The starting design was a nanobody modelled against the protein component of ribonuclease P from Gammaproteobacteria, with its CDR3 lying along a target strand and its CDR2 beside the target's C-terminus.

Target sequence: MNYRFTRAQRLLTPADYSRTFDHPFRSSDRYFTVLAKAQAEKGQGRLGLAIAKKQLKKAHDRNLVKRIVRESFRLQQEKLTGFDIVVLVKGNVSLDNRQLLHQSLKQHWERIEKL

Starting nanobody: QVQLVESGGGLVQPGGSLRLSCAASGSISILIRVGWYRQAPGKQRELVAHISVRGRTDYADSVKGRFTISRDNAKNTVYLQMNSLKPEDTAVYYCNELREYYDDSGRRYPDEYTSWGQGTQVTVSS

This is the structural model for those sequences.
């Protein structure tokens, strides 16, 4: 299986985000809110990220969280086909324990898989 | 706001068939899970069948083998094929989205519905 995360798998436009925010499936925990919207034509899952600067002020921290989320998405991408997904990162995310973040994201992906 | 419009009801003899349609209108994407419900006079509304965007279906025991739920995602429409109809199937039939979300504690909330439509009457009598 090819686990690459390509540009085609990114939500790129404001319209893509707006469509995903409109009446989505929602899954929350203390670290993330994950929104999912079914694609009109089933294809590869696509991922968008939203991190408010007020929540994570350091650019390094924001980049680290983005990398963690993208890596988690890449490893589980077969479960996420047919969906556009936005991950909202909460300010109480703990960067000291990356394994908890991976566990959190995996549970969100499993909930999307069961849709 | 999403509007779901039911159609296809009517008067039919026992053993007959009807096909109900649930069409989405307004500004919406493809609904993740849609259910058909029915309400007979003096009874509570009950879930009859539901279908997910990936095509997973489930049925109330009272209709298994007789009813088939299906969907056409290109038309954003959900169907209920009702065969071998019985007088006890007489009811107003409604469709609605079964919205699911999980809160911060991991609890699942299956009942965030859109507004109910007018429904479509199904009457099974000789």
């Amino acid at each position: 299986m090819n686990y690459r995360f390509t540009r085609a798998q990114r939500l790129l436009t404001p319209a893509d985000y707006s469509r995903t925010f409109d009446h989505p499936f929602r899954s929350s925990d203390r670290y993330f809110t994950v929104l999912a919207k079914a694609q009109a034509e089933k294809g590869q899952g696509r991922l968008g990220l939203a991190i408010a600067k007020k929540q994570l002020k350091k650019a390094h921290d924001r980049n680290l969280v983005k990398r963690i989320v993208r890596e988690s998405f890449r490893l589980q991408q077969e479960k996420l086909t047919g969906f556009d997904i936005v991950v909202l990162v909460k300010g109480n995310v703990s960067l000291d324990n990356r394994q908890l973040l991976h566990q959190s994201l995996k549970q969100h992906w499993e909930r999307i898989e069961k849709l | 706001q999403v509007q779901l419009v039911e159609s296809g009801g009517g008067l039919v003899q026992p053993g007959g068939s009807l096909r109900l349609s649930c069409a989405a209108s307004g500004s919406i994407s493809i609904l993740i899970r849609v259910g058909w419900y029915r309400q007979a006079p003096g009874k509570q509304r009950e879930l009859v069948a539901h279908i997910s965007v990936r095509g997973r279906t489930d049925y109330a025991d009272s209709v298994k083998g007789r009813f088939t739920i299906s969907r056409d995602n290109a038309k954003n429409t959900v169907y209920l094929q009702m065969n071998s109809l019985k007088p006890e199937d007489t009811a107003v039939y409604y469709c609605n989205e079964l919205r699911e979300y999980y809160d911060d504690s991991g609890r699942r909330y299956p009942d965030e519905y859109t507004s109910w439509g007018q429904g479509t009457q199904v009457t099974v009598s000789s």

Numbering is sequential along each chain, not by an antibody scheme. Every structure and outcome here reflects a prediction of the interface, and none was measured in a lab.

In CDR3, Y102 formed backbone hydrogen bonds with target R26 and S28 and packed on target F25, S27 and R111. Binder R99, E100 and Y101 rested on target H23, F25 and R26, respectively, while binder D104 made a salt bridge with target K90. In CDR2, R54 hydrogen-bonded to the backbone of target K79 and T81, and R56 to that of target K114 and L115. Binder I30, I32, V53 and R54 shared a largely nonpolar surface made of target F25, A38, F83 and L115.

Each variant was built on the best design so far, the incumbent, and compared with it. Mutations always refer to the binder.

Y102D/T114S replaced the tyrosine paired with the target strand, along with a CDR3 threonine that had no stable contact. The result was a large predicted loss, and the variant could not be placed on the target with confidence. Y102D is the likelier cause, since a short, charged aspartate cannot cover target F25 and R111 as a ring does.

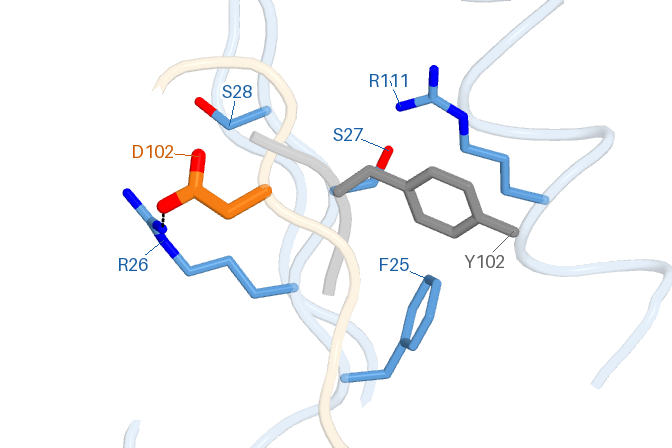
Y102D near target F25, R26, S27, S28 and R111, with the old side chain in gray, the new one in orange and target residues in blue. Dashes in these pictures mark polar contacts in a single prediction; the discussion ignores those that don't recur across predictions.

I30M/D104S changed a CDR1 residue that packed on target A38 and the aspartate that touched target D29 and paired with K90. It was predicted to bind more weakly. M30 reached target K37 as well as A38, but S104 only grazed its neighbors, and binder I32 came off target L115. Giving up the salt bridge plausibly cost more than the longer methionine returned.

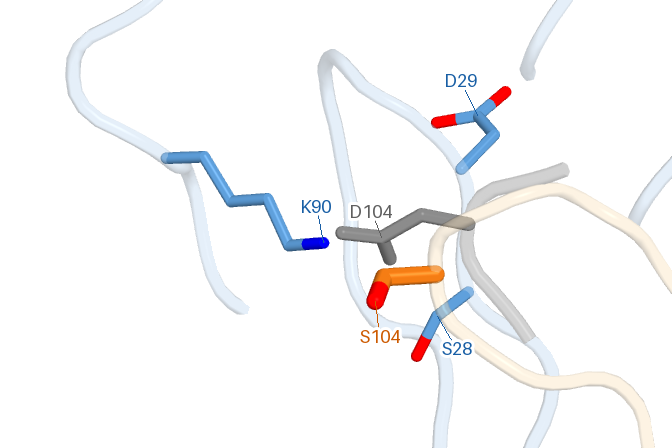
D104S beside target S28, D29 and K90.

In S27T/Y101F, the binder's S27 had been clear of the target and its Y101 had lain against target R26. The pair was predicted to be harmless, without improving on the incumbent. T27 stayed clear and F101 kept the packing on R26, although binder I30 slipped off target A38. The tyrosine's hydroxyl therefore seemed dispensable.

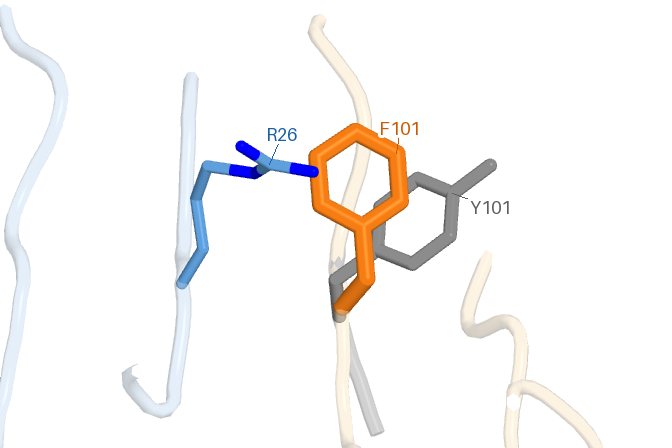
Y101F next to target R26.

R99S/D104E shortened the arginine resting on target H23 and lengthened the aspartate paired with target K90. This variant was inferior by the score and gave no reliable pose. Serine may have been too short to reach H23, or glutamate may have had the right charge with the wrong geometry for K90.

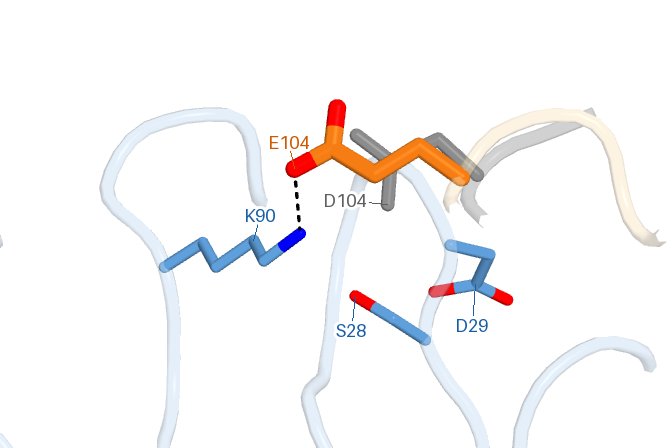
D104E with target S28, D29 and K90.

S52W/D103L put larger, hydrophobic side chains at positions that had only brushed the target, S52 at target L115 and D103 at target S28. The mutations were predicted to be harmful, and the binding mode became uncertain. Tryptophan may have been too bulky beside the target's C-terminus, though its effect could not be separated from the leucine's.

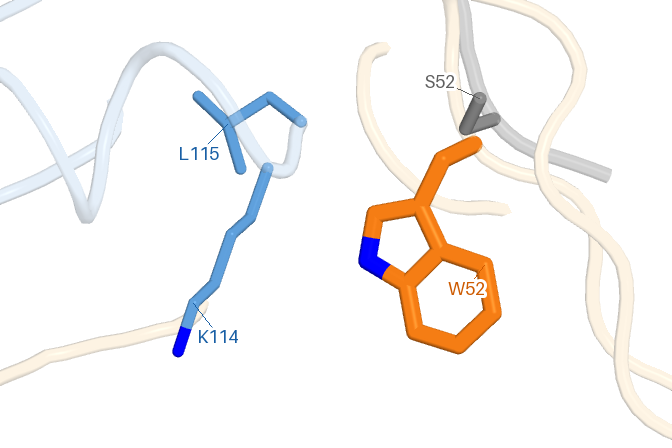
S52W near target K114 and L115.

Y101L/D104M exchanged the ring on target R26 and the acid facing target K90 for aliphatic side chains. Predicted binding was much weaker, with no dependable placement. Leucine offers an arginine no flat aromatic face, and methionine cannot form a salt bridge, so both mutations could have contributed.

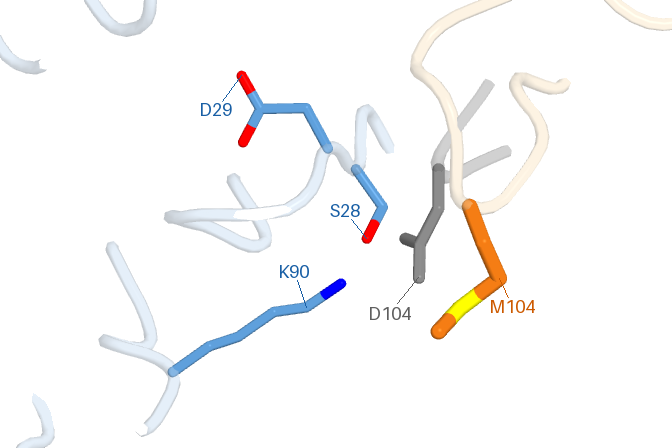
D104M alongside target S28, D29 and K90.

S27G/Y102H removed a CDR1 side chain that did not engage the target and put a smaller ring in place of the tyrosine on target F25, S27 and R111. A predicted loss followed. H102 kept that packing and the backbone hydrogen bonds, and binder I32 picked up target F83, but the salt bridge from binder D104 to target K90 disappeared. Histidine may have held the loop less well than tyrosine, or glycine may have loosened CDR1.

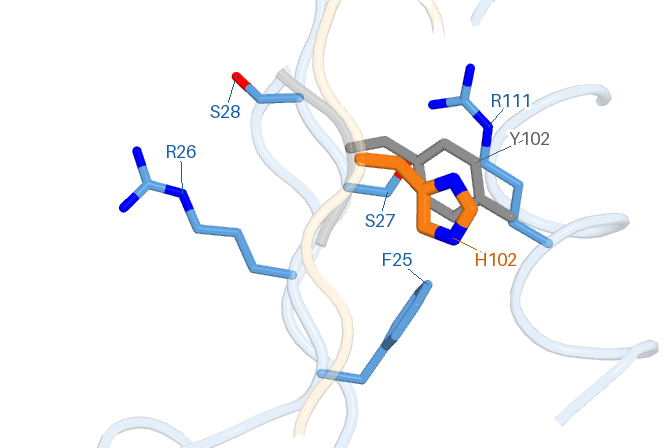
Y102H among target F25, R26, S27, S28 and R111.

Y101R/Y102P altered both the tyrosine on target R26 and its strand-paired neighbor. The variant was inferior to the incumbent by the score, and no trustworthy pose emerged. Proline lacks the backbone NH used in strand pairing, and arginine would have brought a positive charge toward target R26. Either could explain the result.

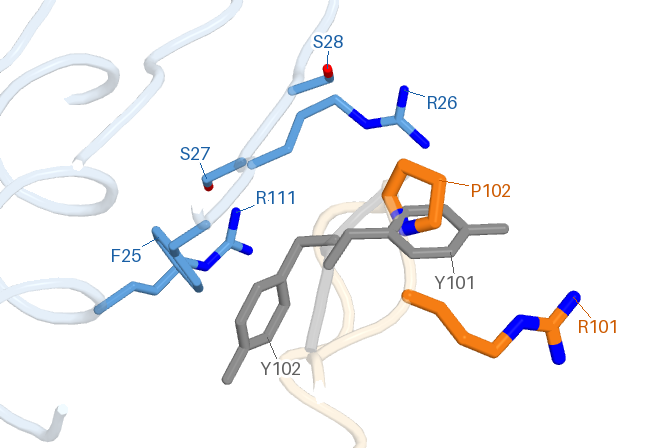
Y101R/Y102P laid onto the earlier design's pose, with target F25, R26, S27, S28 and R111.

L98I/T114G changed residues near the two ends of CDR3, neither in steady contact with the target. It was predicted to bind more tightly and became the incumbent. The new residues also stayed off the target. Elsewhere, binder I32 gained packing on target F83, and binder D104 moved off the like-charged target D29 while keeping its salt bridge. The benefit was probably indirect, perhaps through how the base of CDR3 positioned the loop, and cannot be assigned to either mutation alone.

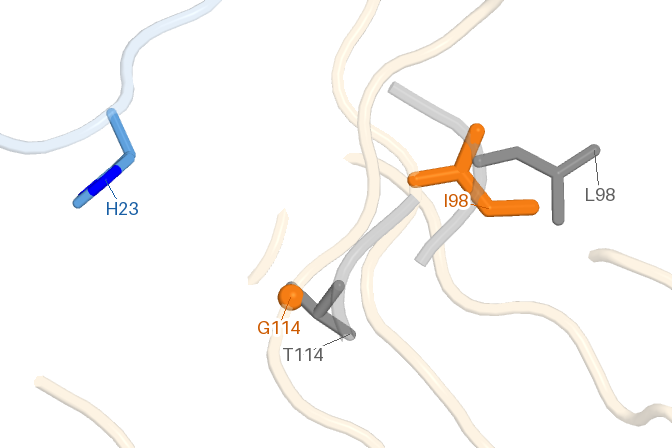
L98I and T114G, shown with target H23.

I30S/S105R replaced the isoleucine that now packed on target A40 and a CDR3 serine with no consistent contact. The outcome was a predicted loss. S30 merely skimmed target K37 and A38, and R105 found no partner. The smaller side chain probably gave up useful nonpolar packing, and extra positive charge may not have suited this basic part of the target.

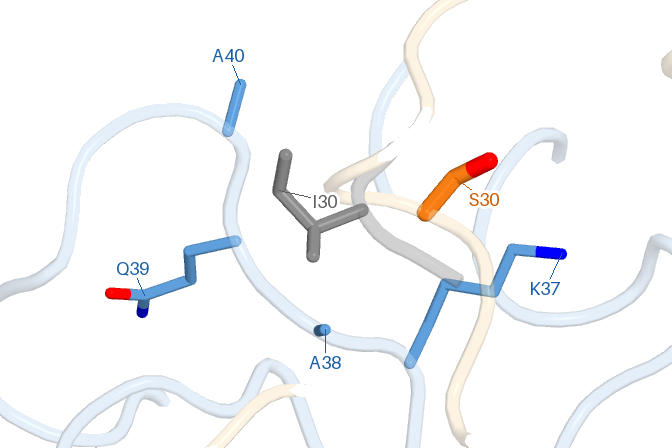
I30S near target K37, A38, Q39 and A40.

R56V/Y101V placed valines at two contact positions. In the incumbent, R56 packed on target K114 and hydrogen-bonded to the backbone of target E113 and K114, while Y101 covered target R26. The pair was predicted to be very harmful, leaving the pose unresolved. Valine may simply have been too short to supply the packing surface at one or both sites.

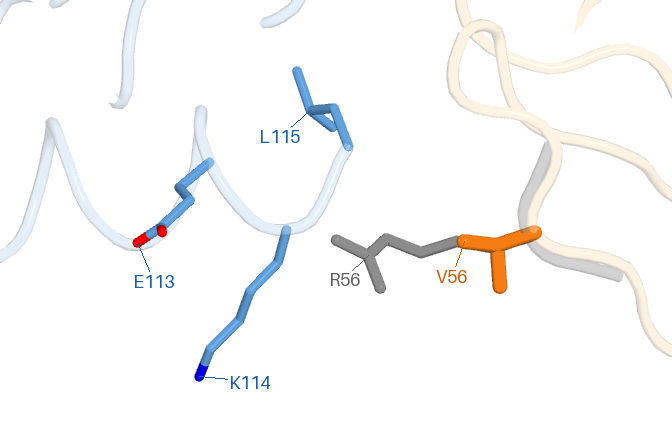
R56V by target E113, K114 and L115.

Y101R/D104R introduced arginines in place of the ring on target R26 and the acid paired with target K90. This was far inferior by the score. R101 made no lasting contact, and R104 sat close to the like charge of K90. Binder Y102 lost its backbone hydrogen bond with R26, and binder I32 and R99 came off target F83 and H23, although binder V53 gained packing on target L115. Charge repulsion likely disturbed the seating of CDR3.

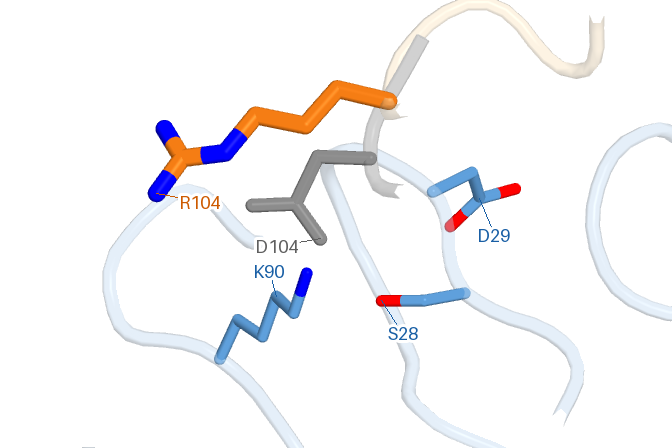
D104R with target S28, D29 and K90.

V53I/I98A enlarged a CDR2 valine that by now only lightly touched target A38 and F83, and trimmed the non-contacting isoleucine at the base of CDR3. A large predicted loss resulted, with no credible pose. The earlier contacts do not explain it, though alanine may have removed internal support for the loop, or isoleucine may have crowded the CDR2 site.

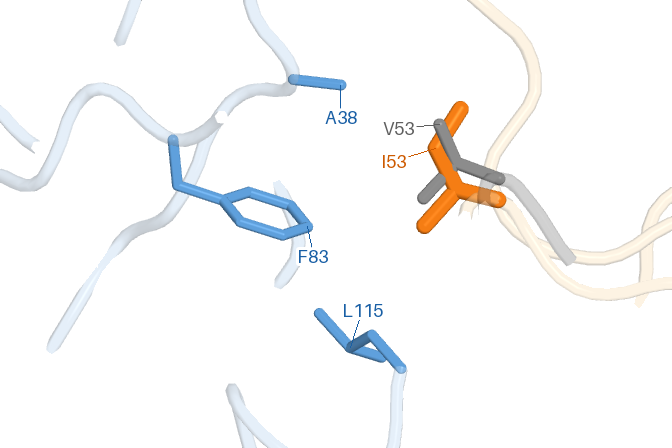
V53I near target A38, F83 and L115.

S29M/R56F changed a CDR1 serine that packed on target K37 and the arginine bonded to the target's C-terminal backbone. Predicted binding was essentially unchanged, and the incumbent stayed. M29 packed on target A40 instead, while F56 gave up the hydrogen bonds and lay against target K114 and L115. Aromatic packing may have substituted for those bonds, unless a gain at one position masked a loss at the other.

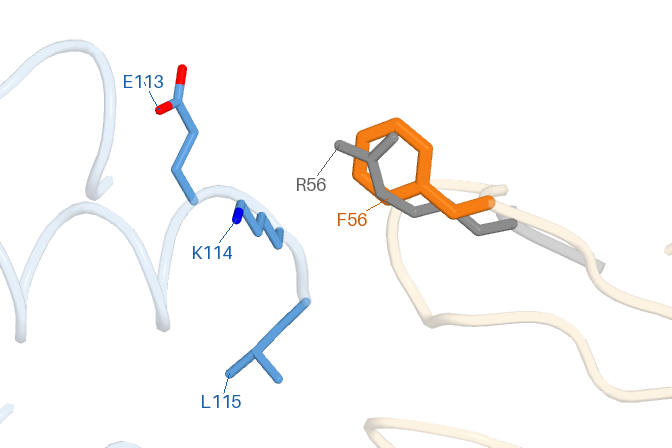
R56F beside target E113, K114 and L115.

R56K/G106N swapped the same arginine for lysine and added a side chain to the CDR3 glycine whose backbone hydrogen-bonded to target R111. The variant was predicted to bind more weakly. K56 kept the packing and hydrogen bond with target K114 but not the bond to E113. N106 lost contact with the target, and binder D104 returned to target D29. Since phenylalanine had been tolerated at position 56 without hydrogen bonds, the loss of glycine's flexibility is an attractive explanation, though it was not isolated.

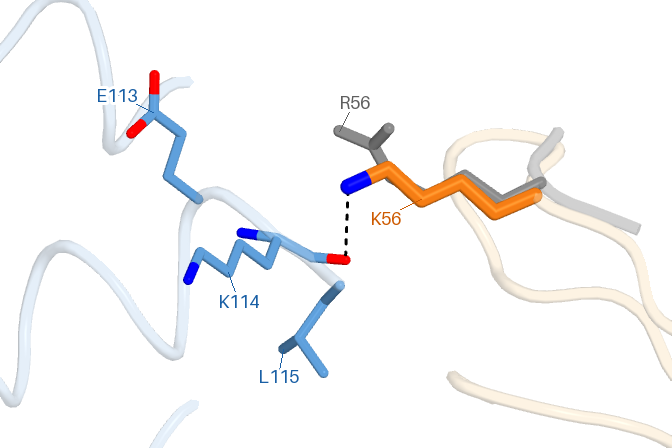
R56K with target E113, K114 and L115.

S29Q/Y109R lengthened the serine on target K37 and replaced a CDR3 tyrosine that had no regular target contact. It brought a predicted gain and took over as the incumbent. Q29 still packed on K37, and R109 stayed off the target. Glutamine may have fitted the lysine better, or arginine may have influenced the loop's shape, but the contacts do not settle why the pair helped.

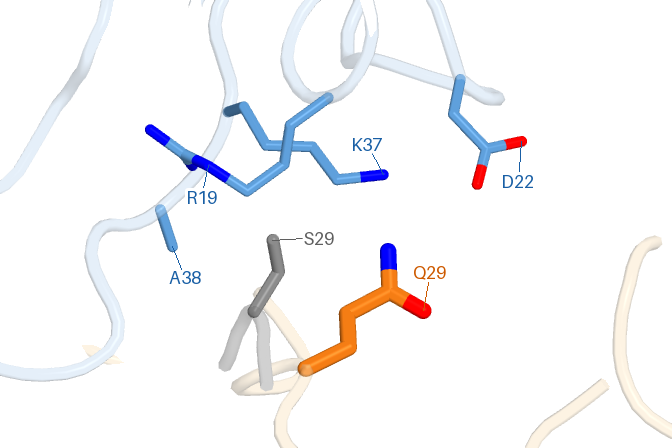
S29Q near target R19, D22, K37 and A38.

R33Y/Y101G replaced a CDR1 arginine with no stable contact and removed the ring lying on target R26. The combination was predicted to be harmful and was not kept. Y33 hardly reached target K114 and L115, G101 only grazed target F25 and R26, and binder R99 came off target H23. This fits a need for an aromatic side chain at position 101.

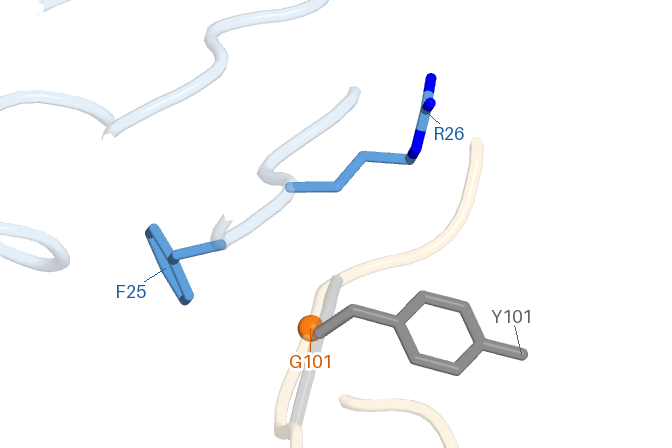
Y101G next to target F25 and R26.

The best design overall carried S29Q/L98I/Y109R/T114G. It was far superior to the starting design by the score, and its interface was predicted with confidence.

Final nanobody: QVQLVESGGGLVQPGGSLRLSCAASGSIQILIRVGWYRQAPGKQRELVAHISVRGRTDYADSVKGRFTISRDNAKNTVYLQMNSLKPEDTAVYYCNEIREYYDDSGRRRPDEYGSWGQGTQVTVSS

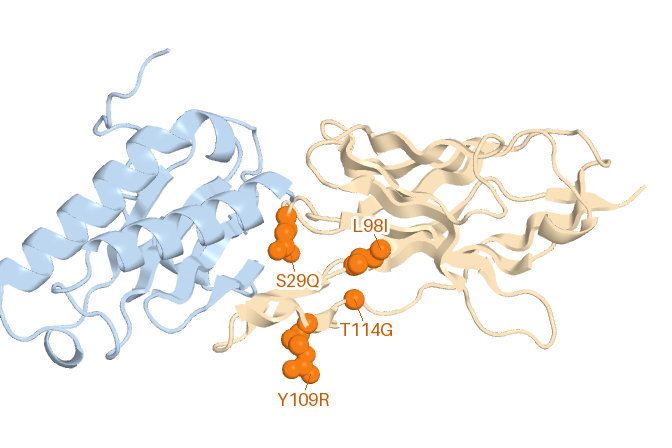
The whole final complex, with the target in pale blue, the binder in pale orange and the side chains that differ from the start as orange spheres.

For this target, the predictions favored a CDR3 that paired its backbone with target R26 and S28. That meant tyrosine at binder position 102 to cover target F25, S27 and R111, an aromatic ring at 101 against R26, and aspartate at 104 facing target K90. Binder R99 on target H23 and P24, and binder G106 on R111, flanked this core. Every variant that replaced Y102 or D104, or made position 101 non-aromatic, was a predicted loss, although each carried two mutations.

Outside CDR3, the favored design kept binder I30 on target A38 and A40, I32 on target F83 and L115, and Q29 on target K37. Binder R54 packed on F83 and L115 and bonded to the backbone of target K79, T81 and E113, despite the nearby like charge of target K42; it was never varied. Position 56 seemed to need a large side chain against target K114, either arginine or possibly phenylalanine.

The predictions argued against positive charge facing target R26 or K90, proline in the paired strand, and shrinking the side chains that carried the interface. The predicted gains came from variants that left that core intact and changed residues at its edge or away from the target.